Nanobody mutations at a helical site on bacterial heme oxygenase

A histidine marks this site on bacterial heme oxygenase, the enzyme that breaks down heme. It shares a helical stretch with several acidic residues, and neighboring helices add aromatic side chains and lysines. The binder is a 119-residue nanobody that meets this surface with all three CDRs and part of its framework. Every structure here is predicted, and every judgment about binding is drawn from those models without measurement.

Target sequence: MSTQENVIPFAQYLKENSRTTHDSVDELVMSVKPFDNPENYTRFLQLQAVFHKIVDGIYKDPALNEKIPGLAELARYDAVMLDLKDLNGSEKAIATPIPQPQGMEALGWLYCAEGSNVGAAFLFKDAQNKLGFTAEHGAHHLAPHADGRGKHWREFVEQLNGLGITGADQETALKGALDAFAFYKVLVREIFELPAAA

Starting nanobody: QVQLQESGGGLVQPGGSLRLSCAASGFTFSKFEMYWVRQAPEKGLEWVSTIQPDGSNTYYKDSVKGRFTVSRDNAKNTLYLQMNSLKPEDAAQYYCARAMVVEFGGEYRGQGTQVTVSS

Predicted structure:
Amino acid sequence: MSTQENVIPFAQYLKENSRTTHDSVDELVMSVKPFDNPENYTRFLQLQAVFHKIVDGIYKDPALNEKIPGLAELARYDAVMLDLKDLNGSEKAIATPIPQPQGMEALGWLYCAEGSNVGAAFLFKDAQNKLGFTAEHGAHHLAPHADGRGKHWREFVEQLNGLGITGADQETALKGALDAFAFYKVLVREIFELPAAA
Amino acid sequence: QVQLQESGGGLVQPGGSLRLSCAASGFTFSKFEMYWVRQAPEKGLEWVSTIQPDGSNTYYKDSVKGRFTVSRDNAKNTLYLQMNSLKPEDAAQYYCARAMVVEFGGEYRGQGTQVTVSS
């Protein structure tokens, strides 16, 4: 890519080049009304369990944890499973093959996952307002980070930008992020039994 | 692209009123829950209000219940916050925000509009 693109920080690069796909995920999720009743919320938790199980291995990668100290402790798969237990639900098997992202693609999946953990502020409020759940019951995985969502996000972005990811590696990470969004839409459609994409 | 433009802030005396507007574009406004959030100096973002996509249900932070009213006009892609009986503690930068599931750090809010309550 041109030298002018090399001045864009990595996290900003991912954000700017995935915006449209990101918006379509949000629209699809809102359409299935995950907080309207406990049944919809259980399906949402099942979807979250599949996604967070995939990224759990990425959060726990030893090489990444050397570069981003504390990364493993940000994983939320266990918290999703606590939420499923609170709802008396269980994981749901899906027919779609489970992706196994590696290398720079996995970093794109990580960015999407941690962005969703930080961006869950409004979902947490919906769980509280509509379903009466809390950080200690039903909404463990939506709860804020201990140091606050904004401060946490700024520090995480700073760590990502400090990895020195440039050129073709940025493009590979972007492909990973786009694949993560695409797979998330597949999960929504399969678990909520929606028609295939038009 | 998602774009949100807040307006209507200003200086008001305690007990006064302001009406904030948020013009939305770049997404199907009527399909999304919308939020008002605010940020006072040296504080984090604080949730103020939520409104459902069709306007059917609204939710408020306890300290603003009875004083603030959120509404939307889906034909005009506009979100509103009527703020009555304003108090010094309501002074903040006010942002509208779109519901999101996967986010890259608070990105779907506008630049904000400043509300100042002088006494």
């Amino acid at each position: 890519m041109s030298t002018q693109e090399n001045v864009i920080p990595f996290a900003q690069y991912l954000k700017e080049n995935s915006r449209t796909t990101h918006d379509s995920v949000d629209e699809l999720v809102m359409s299935v009304k995950p907080f309207d009743n406990p049944e919809n919320y259980t399906r949402f938790l099942q979807l979250q369990a599949v996604f967070h199980k995939i990224v759990d291995g990425i959060y726990k990668d030893p090489a990444l944890n050397e570069k981003i100290p504390g990364l493993a402790e940000l994983a939320r798969y266990d918290a999703v499973m606590l939420d499923l237990k609170d709802l008396n639900g269980s994981e749901k098997a899906i027919a779609t093959p489970i992706p196994q992202p590696q290398g720079m693609e996995a970093l794109g999946w990580l960015y999407c996952a941690e962005g969703s953990n930080v961006g869950a502020a409004f979902l947490f409020k919906d769980a509280q307002n509509k379903l009466g759940f809390t950080a200690e019951h039903g909404a463990h995985h939506l709860a804020p980070h201990a140091d606050g969502r904004g401060k946490h996000w700024r520090e995480f972005v700073e760590q990502l930008n400090g990895l020195g990811i440039t050129g073709a590696d940025q493009e590979t990470a972007l492909k990973g992020a786009l694949d993560a969004f695409a797979f998330y839409k597949v999960l929504v459609r399969e678990i909520f039994e929606l028609p295939a994409a038009a | 692209q998602v774009q949100l433009q807040e307006s209507g802030g200003g200086l008001v005396q305690p007990g006064g009123s302001l009406r904030l507007s948020c013009a939305a574009s770049g997404f199907t406004f009527s399909k999304f829950e919308m939020y008002w959030v605010r940020q006072a100096p040296e504080k984090g973002l604080e949730w103020v209000s939520t409104i459902q996509p069709d306007g059917s249900n609204t939710y408020y932070k306890d300290s603003v219940k009875g004083r603030f009213t959120v509404s939307r006009d889906n034909a005009k892609n506009t979100l509103y916050l009527q703020m009555n009986s304003l108090k010094p503690e309501d002074a903040a930068q006010y942002y509208c925000a779109r519901a999101m599931v996967v986010e890259f750090g608070g990105e779907y809010r506008g630049q904000g509009t400043q509300v100042t309550v002088s006494s």

Numbering is sequential along each chain and follows no antibody scheme. Each mutant is made from the running best and compared with it.

1. Y35N shortens a CDR1 tyrosine that rests against the target's Phe122 and hydrogen-bonds to its Asp126. The mutant is expected to be a much weaker binder and is set aside. It has no reliable docked position, so its contacts are unknown, but asparagine is probably too small and polar to cover the phenyl ring.

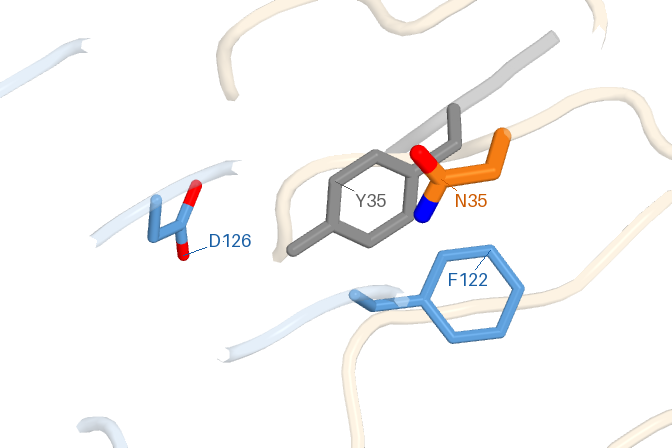
Y35N beside target Phe122 and Asp126, with the old side chain gray, the new one orange and target residues blue. The close-ups each come from a single predicted structure, whose polar contacts are dashed; the text follows the consensus of the predictions, so the two can differ.

2. E107K reverses the charge of a CDR3 glutamate that lies against target Lys15 in a salt bridge. Predicted binding is about the same, and the glutamate stays. The new lysine finds no lasting partner, while binder Thr28 gains a hydrogen bond to target Glu27. The salt bridge may be worth little, or the new bond may offset its loss.

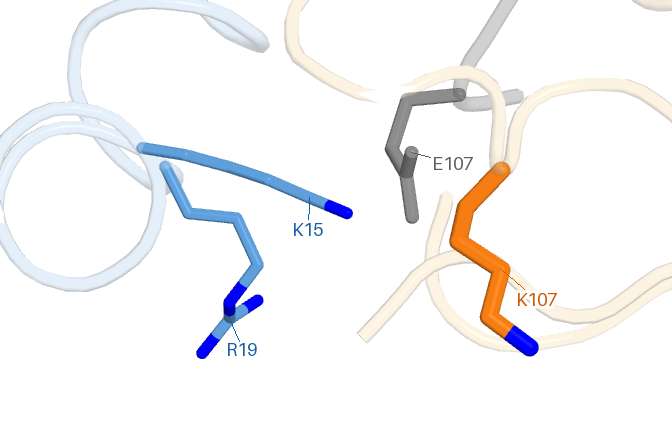
E107K with target Lys15 and Arg19.

3. E33Y replaces a CDR1 glutamate that pairs with target Lys130 but also sits near the like charge of target Asp126. A much weaker binder is expected, so the mutation is dropped. The nanobody cannot be placed with confidence, perhaps because a ring needs more room than this spot offers.

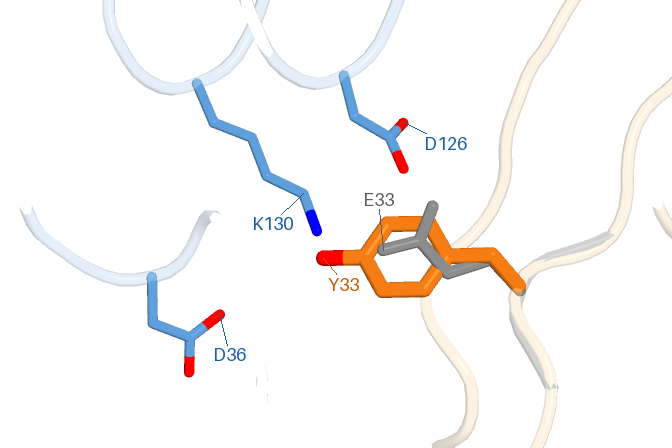
E33Y laid onto the earlier pose, with target Asp36, Asp126 and Lys130.

4. Y108Q removes a CDR3 tyrosine that leans on the site's histidine, His22, and hydrogen-bonds to both it and target Asp23. This mutant is expected to bind more weakly, and the tyrosine is retained. Glutamine makes no consistent contact, suggesting that the ring both supplies packing and holds a polar group within reach of its partners.

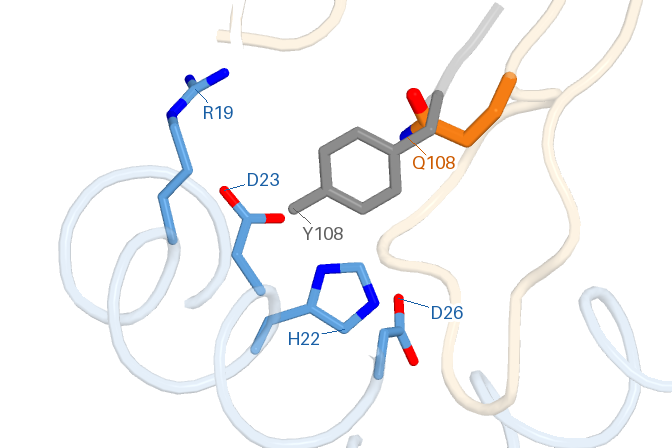
Y108Q with target Arg19, His22, Asp23 and Asp26.

5. Y35L puts an aliphatic side chain where tyrosine touches target Phe122 and bonds to Asp126. The prediction is essentially unchanged, as is the running best. Leucine gives up the hydrogen bond but still covers Phe122, so hydrophobic contact seems to be this position's main job.

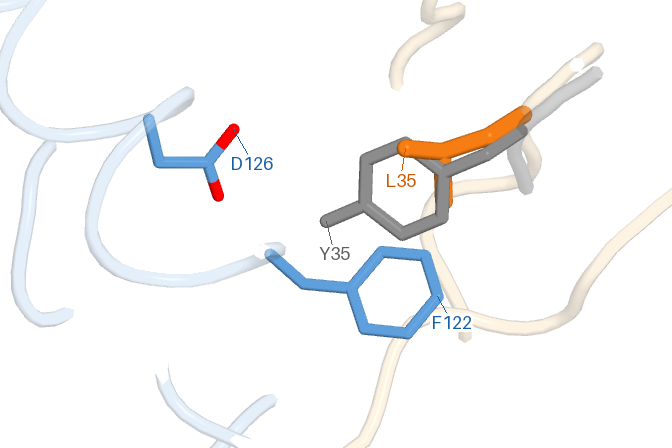
Y35L with target Phe122 and Asp126.

6. E33N puts a shorter, neutral amide in place of the glutamate near target Asp126 and Lys130. The result is expected to be a stronger binder and becomes the running best. Binder Asn33 hydrogen-bonds to Asp126, and turning a repulsion into a bond probably outweighs the lost salt bridge. Elsewhere on the binder, Tyr35 settles against Asp126, Thr28 bonds to target Glu27, Gln52 trades its hydrogen bond to Lys130 for packing, and Gln1 leaves target Arg19.

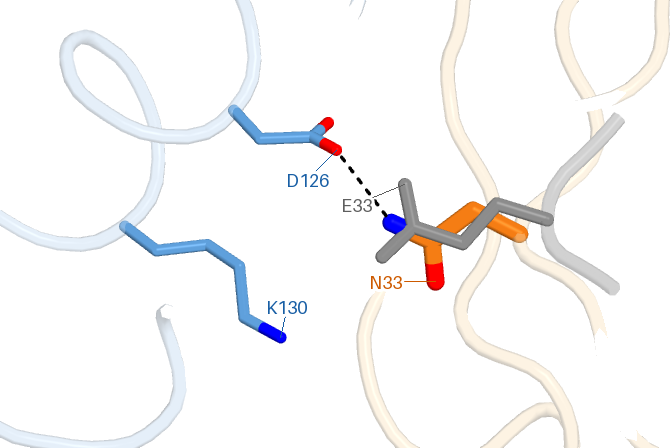
E33N with target Asp126 and Lys130.

7. Y35S cuts back the tyrosine that now lies against both Phe122 and Asp126 of the target and bonds to the latter. Binding is predicted to be far weaker, and the mutant is discarded. No dependable complex emerges. Serine keeps a hydroxyl, but presumably lacks the reach and nonpolar surface to serve either partner.

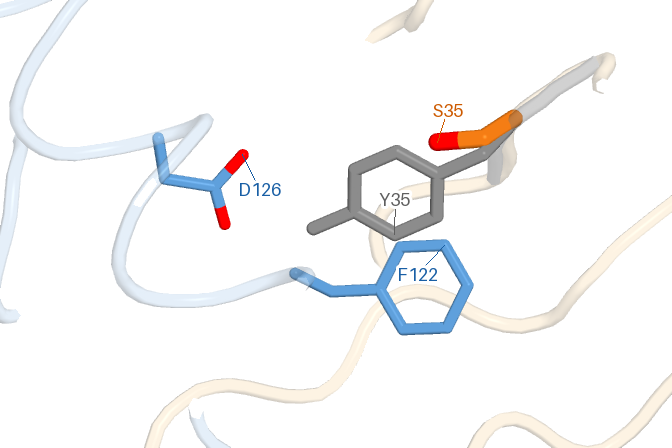
Y35S laid onto the earlier pose, with target Phe122 and Asp126.

8. N33H exchanges the amide bonded to target Asp126 for an imidazole. The expectation is a much weaker binder, so asparagine remains. The docking is too uncertain to read contacts from. Histidine can hydrogen-bond too, so the likelier problem, as with tyrosine here, is the bulk of a rigid ring.

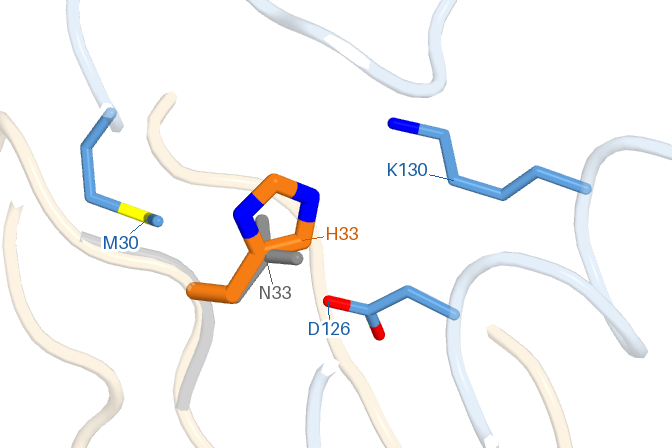
N33H laid onto the earlier pose, with target Met30, Asp126 and Lys130.

9. Q52Y enlarges a CDR2 glutamine that rests on target Lys130. The mutant is expected to bind about as well and is not carried forward. Tyrosine lies against the same lysine, and binder Lys31 picks up contact with target Glu27. The ring apparently offers little that glutamine does not.

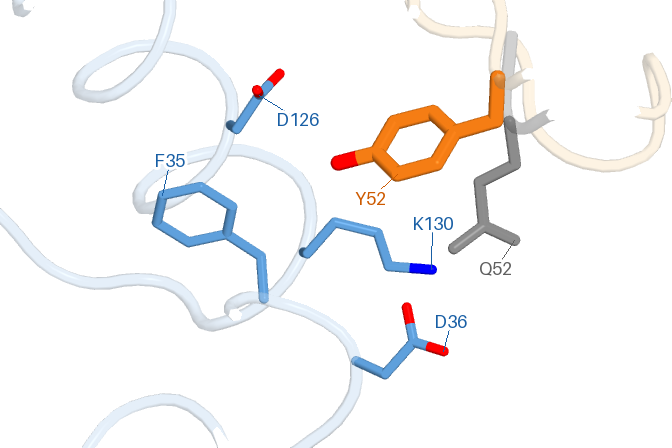
Q52Y with target Phe35, Asp36, Asp126 and Lys130.

10. Y35D introduces a carboxylate where tyrosine contacts target Phe122 and Asp126. This is expected to give a far weaker binder, and tyrosine is kept. The models settle on no trustworthy placement. Aspartate would plausibly leave Phe122 uncovered while also repelling Asp126.

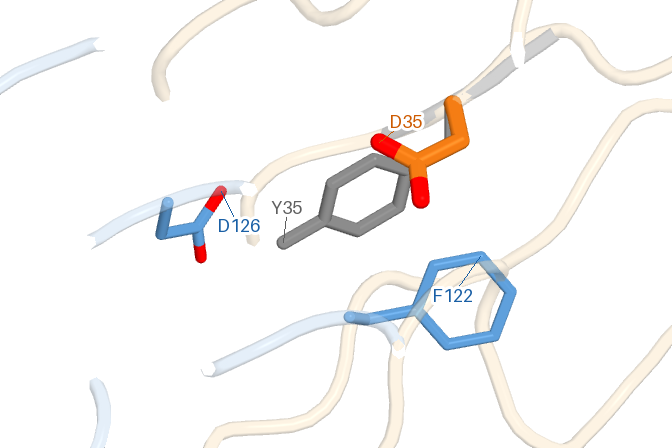
Y35D laid onto the earlier pose, with target Phe122 and Asp126.

11. M100S swaps a CDR3 methionine touching target His22 for a small polar residue. A stronger binder is predicted, and the mutation joins E33N in the running best. Serine hydrogen-bonds to target Asp26, while binder Gln1 returns to target Arg19 and binder Gln52 eases off target Lys130. A small hydroxyl may suit this acidic stretch better than a long nonpolar chain.

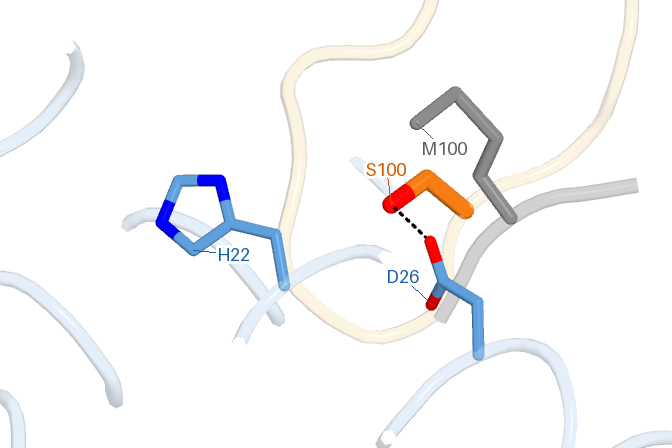
M100S with target His22 and Asp26.

12. R98H alters the CDR3 arginine that forms a salt bridge with target Asp26. The mutant is expected to be a much weaker binder and goes no further. Histidine holds no stable target contact, and binder Gln1 loses target Arg19, though binder Lys31 gains target Glu27. Being shorter and mostly neutral, histidine probably cannot supply the reach or charge that the aspartate calls for.

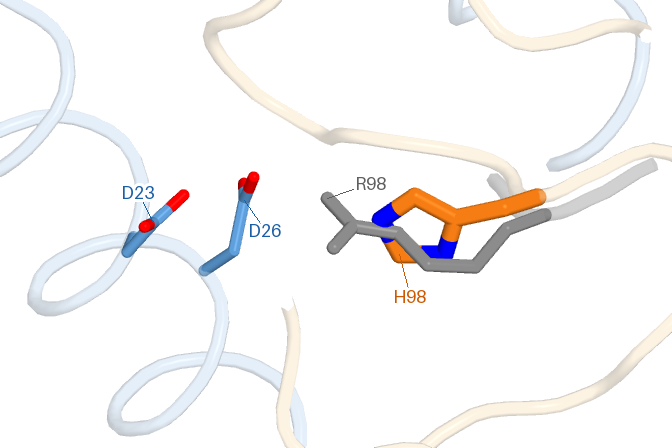
R98H with target Asp23 and Asp26.

13. V102F enlarges a CDR3 valine that contacts target His22 and Phe181. A much stronger binder is expected, and this becomes the running best. The ring nestles among target Val25, Cys112, Ser116, Phe181 and Tyr184, and the residue's backbone bonds to target Asp26. It likely fills a largely hydrophobic pocket that valine leaves partly empty. Nearby, binder Ala99 meets target Met30, and binder Glu103 gains a backbone-to-backbone bond with target Gly115 and contact with Val118. The bond from binder Ser100 to Asp26 is lost, as is binder Gln1's contact with target Arg19.

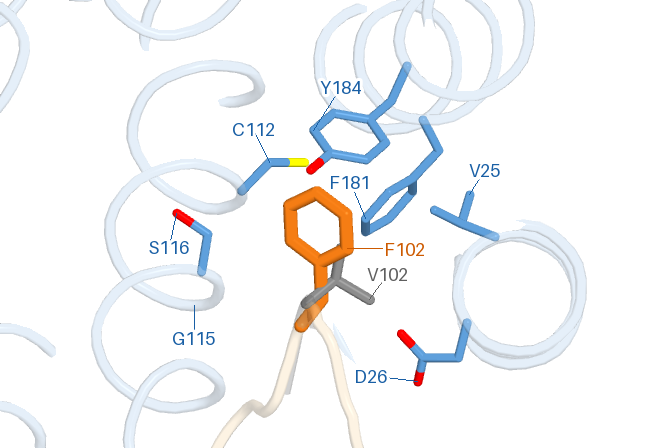
V102F with target Val25, Asp26, Cys112, Gly115, Ser116, Phe181 and Tyr184.

14. Q52E adds a negative charge to the CDR2 residue, which now only grazes target Lys130. Expected binding hardly moves, so glutamine stays. The glutamate forms a salt bridge with Lys130 but also comes near target Asp36, and the attraction and repulsion may cancel.

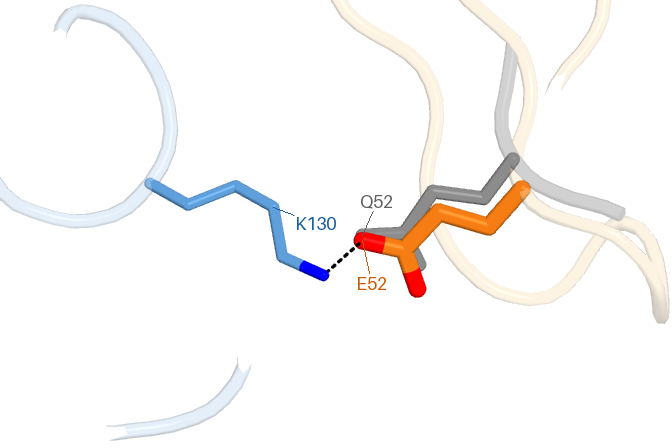
Q52E with target Lys130.

15. E103D shortens the CDR3 glutamate that touches target Val118 and bonds through its backbone to target Gly115. The mutant is predicted to be a comparable binder and is not adopted. Aspartate keeps both contacts, which suggests that side-chain length matters little here. Binder Ser100 regains its bond to target Asp26, while binder Phe102 touches Gly115 and switches its backbone bond from Asp26 to target His22.

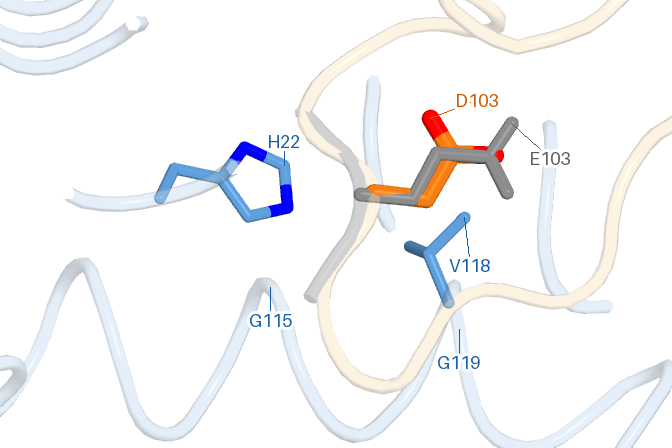
E103D with target His22, Gly115, Val118 and Gly119.

16. Y35W sets a larger ring where tyrosine covers target Phe122 and both touches and bonds to Asp126. It is expected to make a weaker binder, and the running best stands. Tryptophan contacts target Ala121, Phe122 and Lys125 but leaves Asp126. In the binder's framework, Val37 loses target Phe122 and Trp47 loses target Asn129. The indole seems to crowd its neighbors, at a cost not repaid by new bonds from binder Gln52 to target Lys130 and from the binder's Phe102 backbone to target His22.

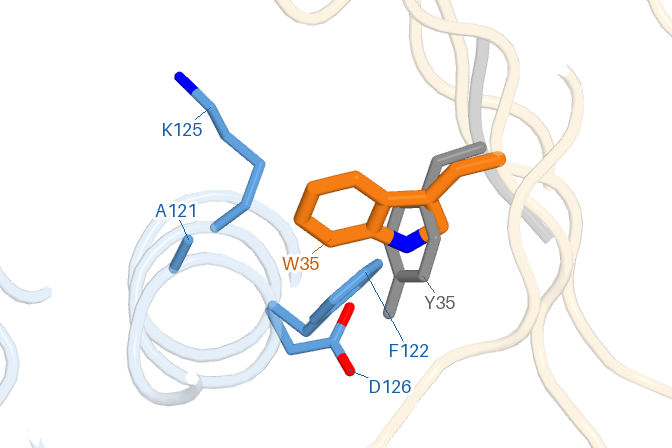
Y35W with target Ala121, Phe122, Lys125 and Asp126.

The best design overall carries E33N, M100S and V102F, and is expected to be a much stronger binder than the starting nanobody, with a confidently modelled interface.

Final nanobody: QVQLQESGGGLVQPGGSLRLSCAASGFTFSKFNMYWVRQAPEKGLEWVSTIQPDGSNTYYKDSVKGRFTVSRDNAKNTLYLQMNSLKPEDAAQYYCARASVFEFGGEYRGQGTQVTVSS

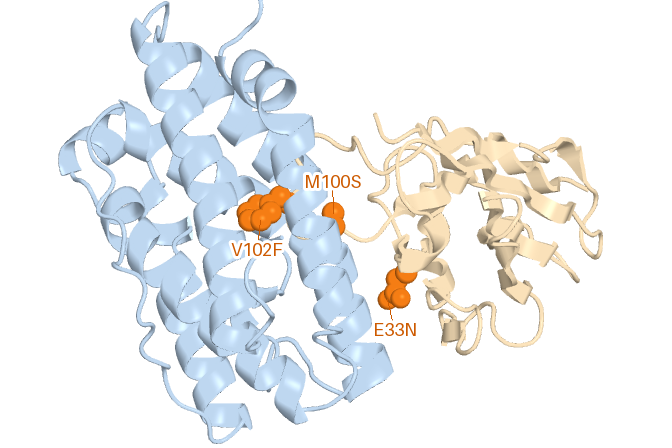
The final complex, with the target pale blue, the binder pale orange and the side chains that differ from the start as orange spheres.

Against this target, the predictions favor a CDR3 that combines aromatic packing with polar partners for the acidic helix. That means phenylalanine at binder position 102 for the pocket by target Phe181 and Tyr184, arginine at 98 for target Asp26, and tyrosine at 108 for target His22 and Asp23. Serine is preferred to methionine at 100, although its hydrogen bond is absent from the final model. Binder Phe104 also lies against target Tyr111, Trp153 and Phe181, but no mutant tests it.

In CDR1, the predictions favor a small neutral amide at 33 to bond with target Asp126, and a moderately large hydrophobic side chain at 35, tyrosine or leucine, to cover target Phe122. Binder positions 52, 103 and 107 tolerate the substitutions tried. The changes the models disfavor are rings at 33, small polar or acidic residues or tryptophan at 35, histidine at 98 and glutamine at 108.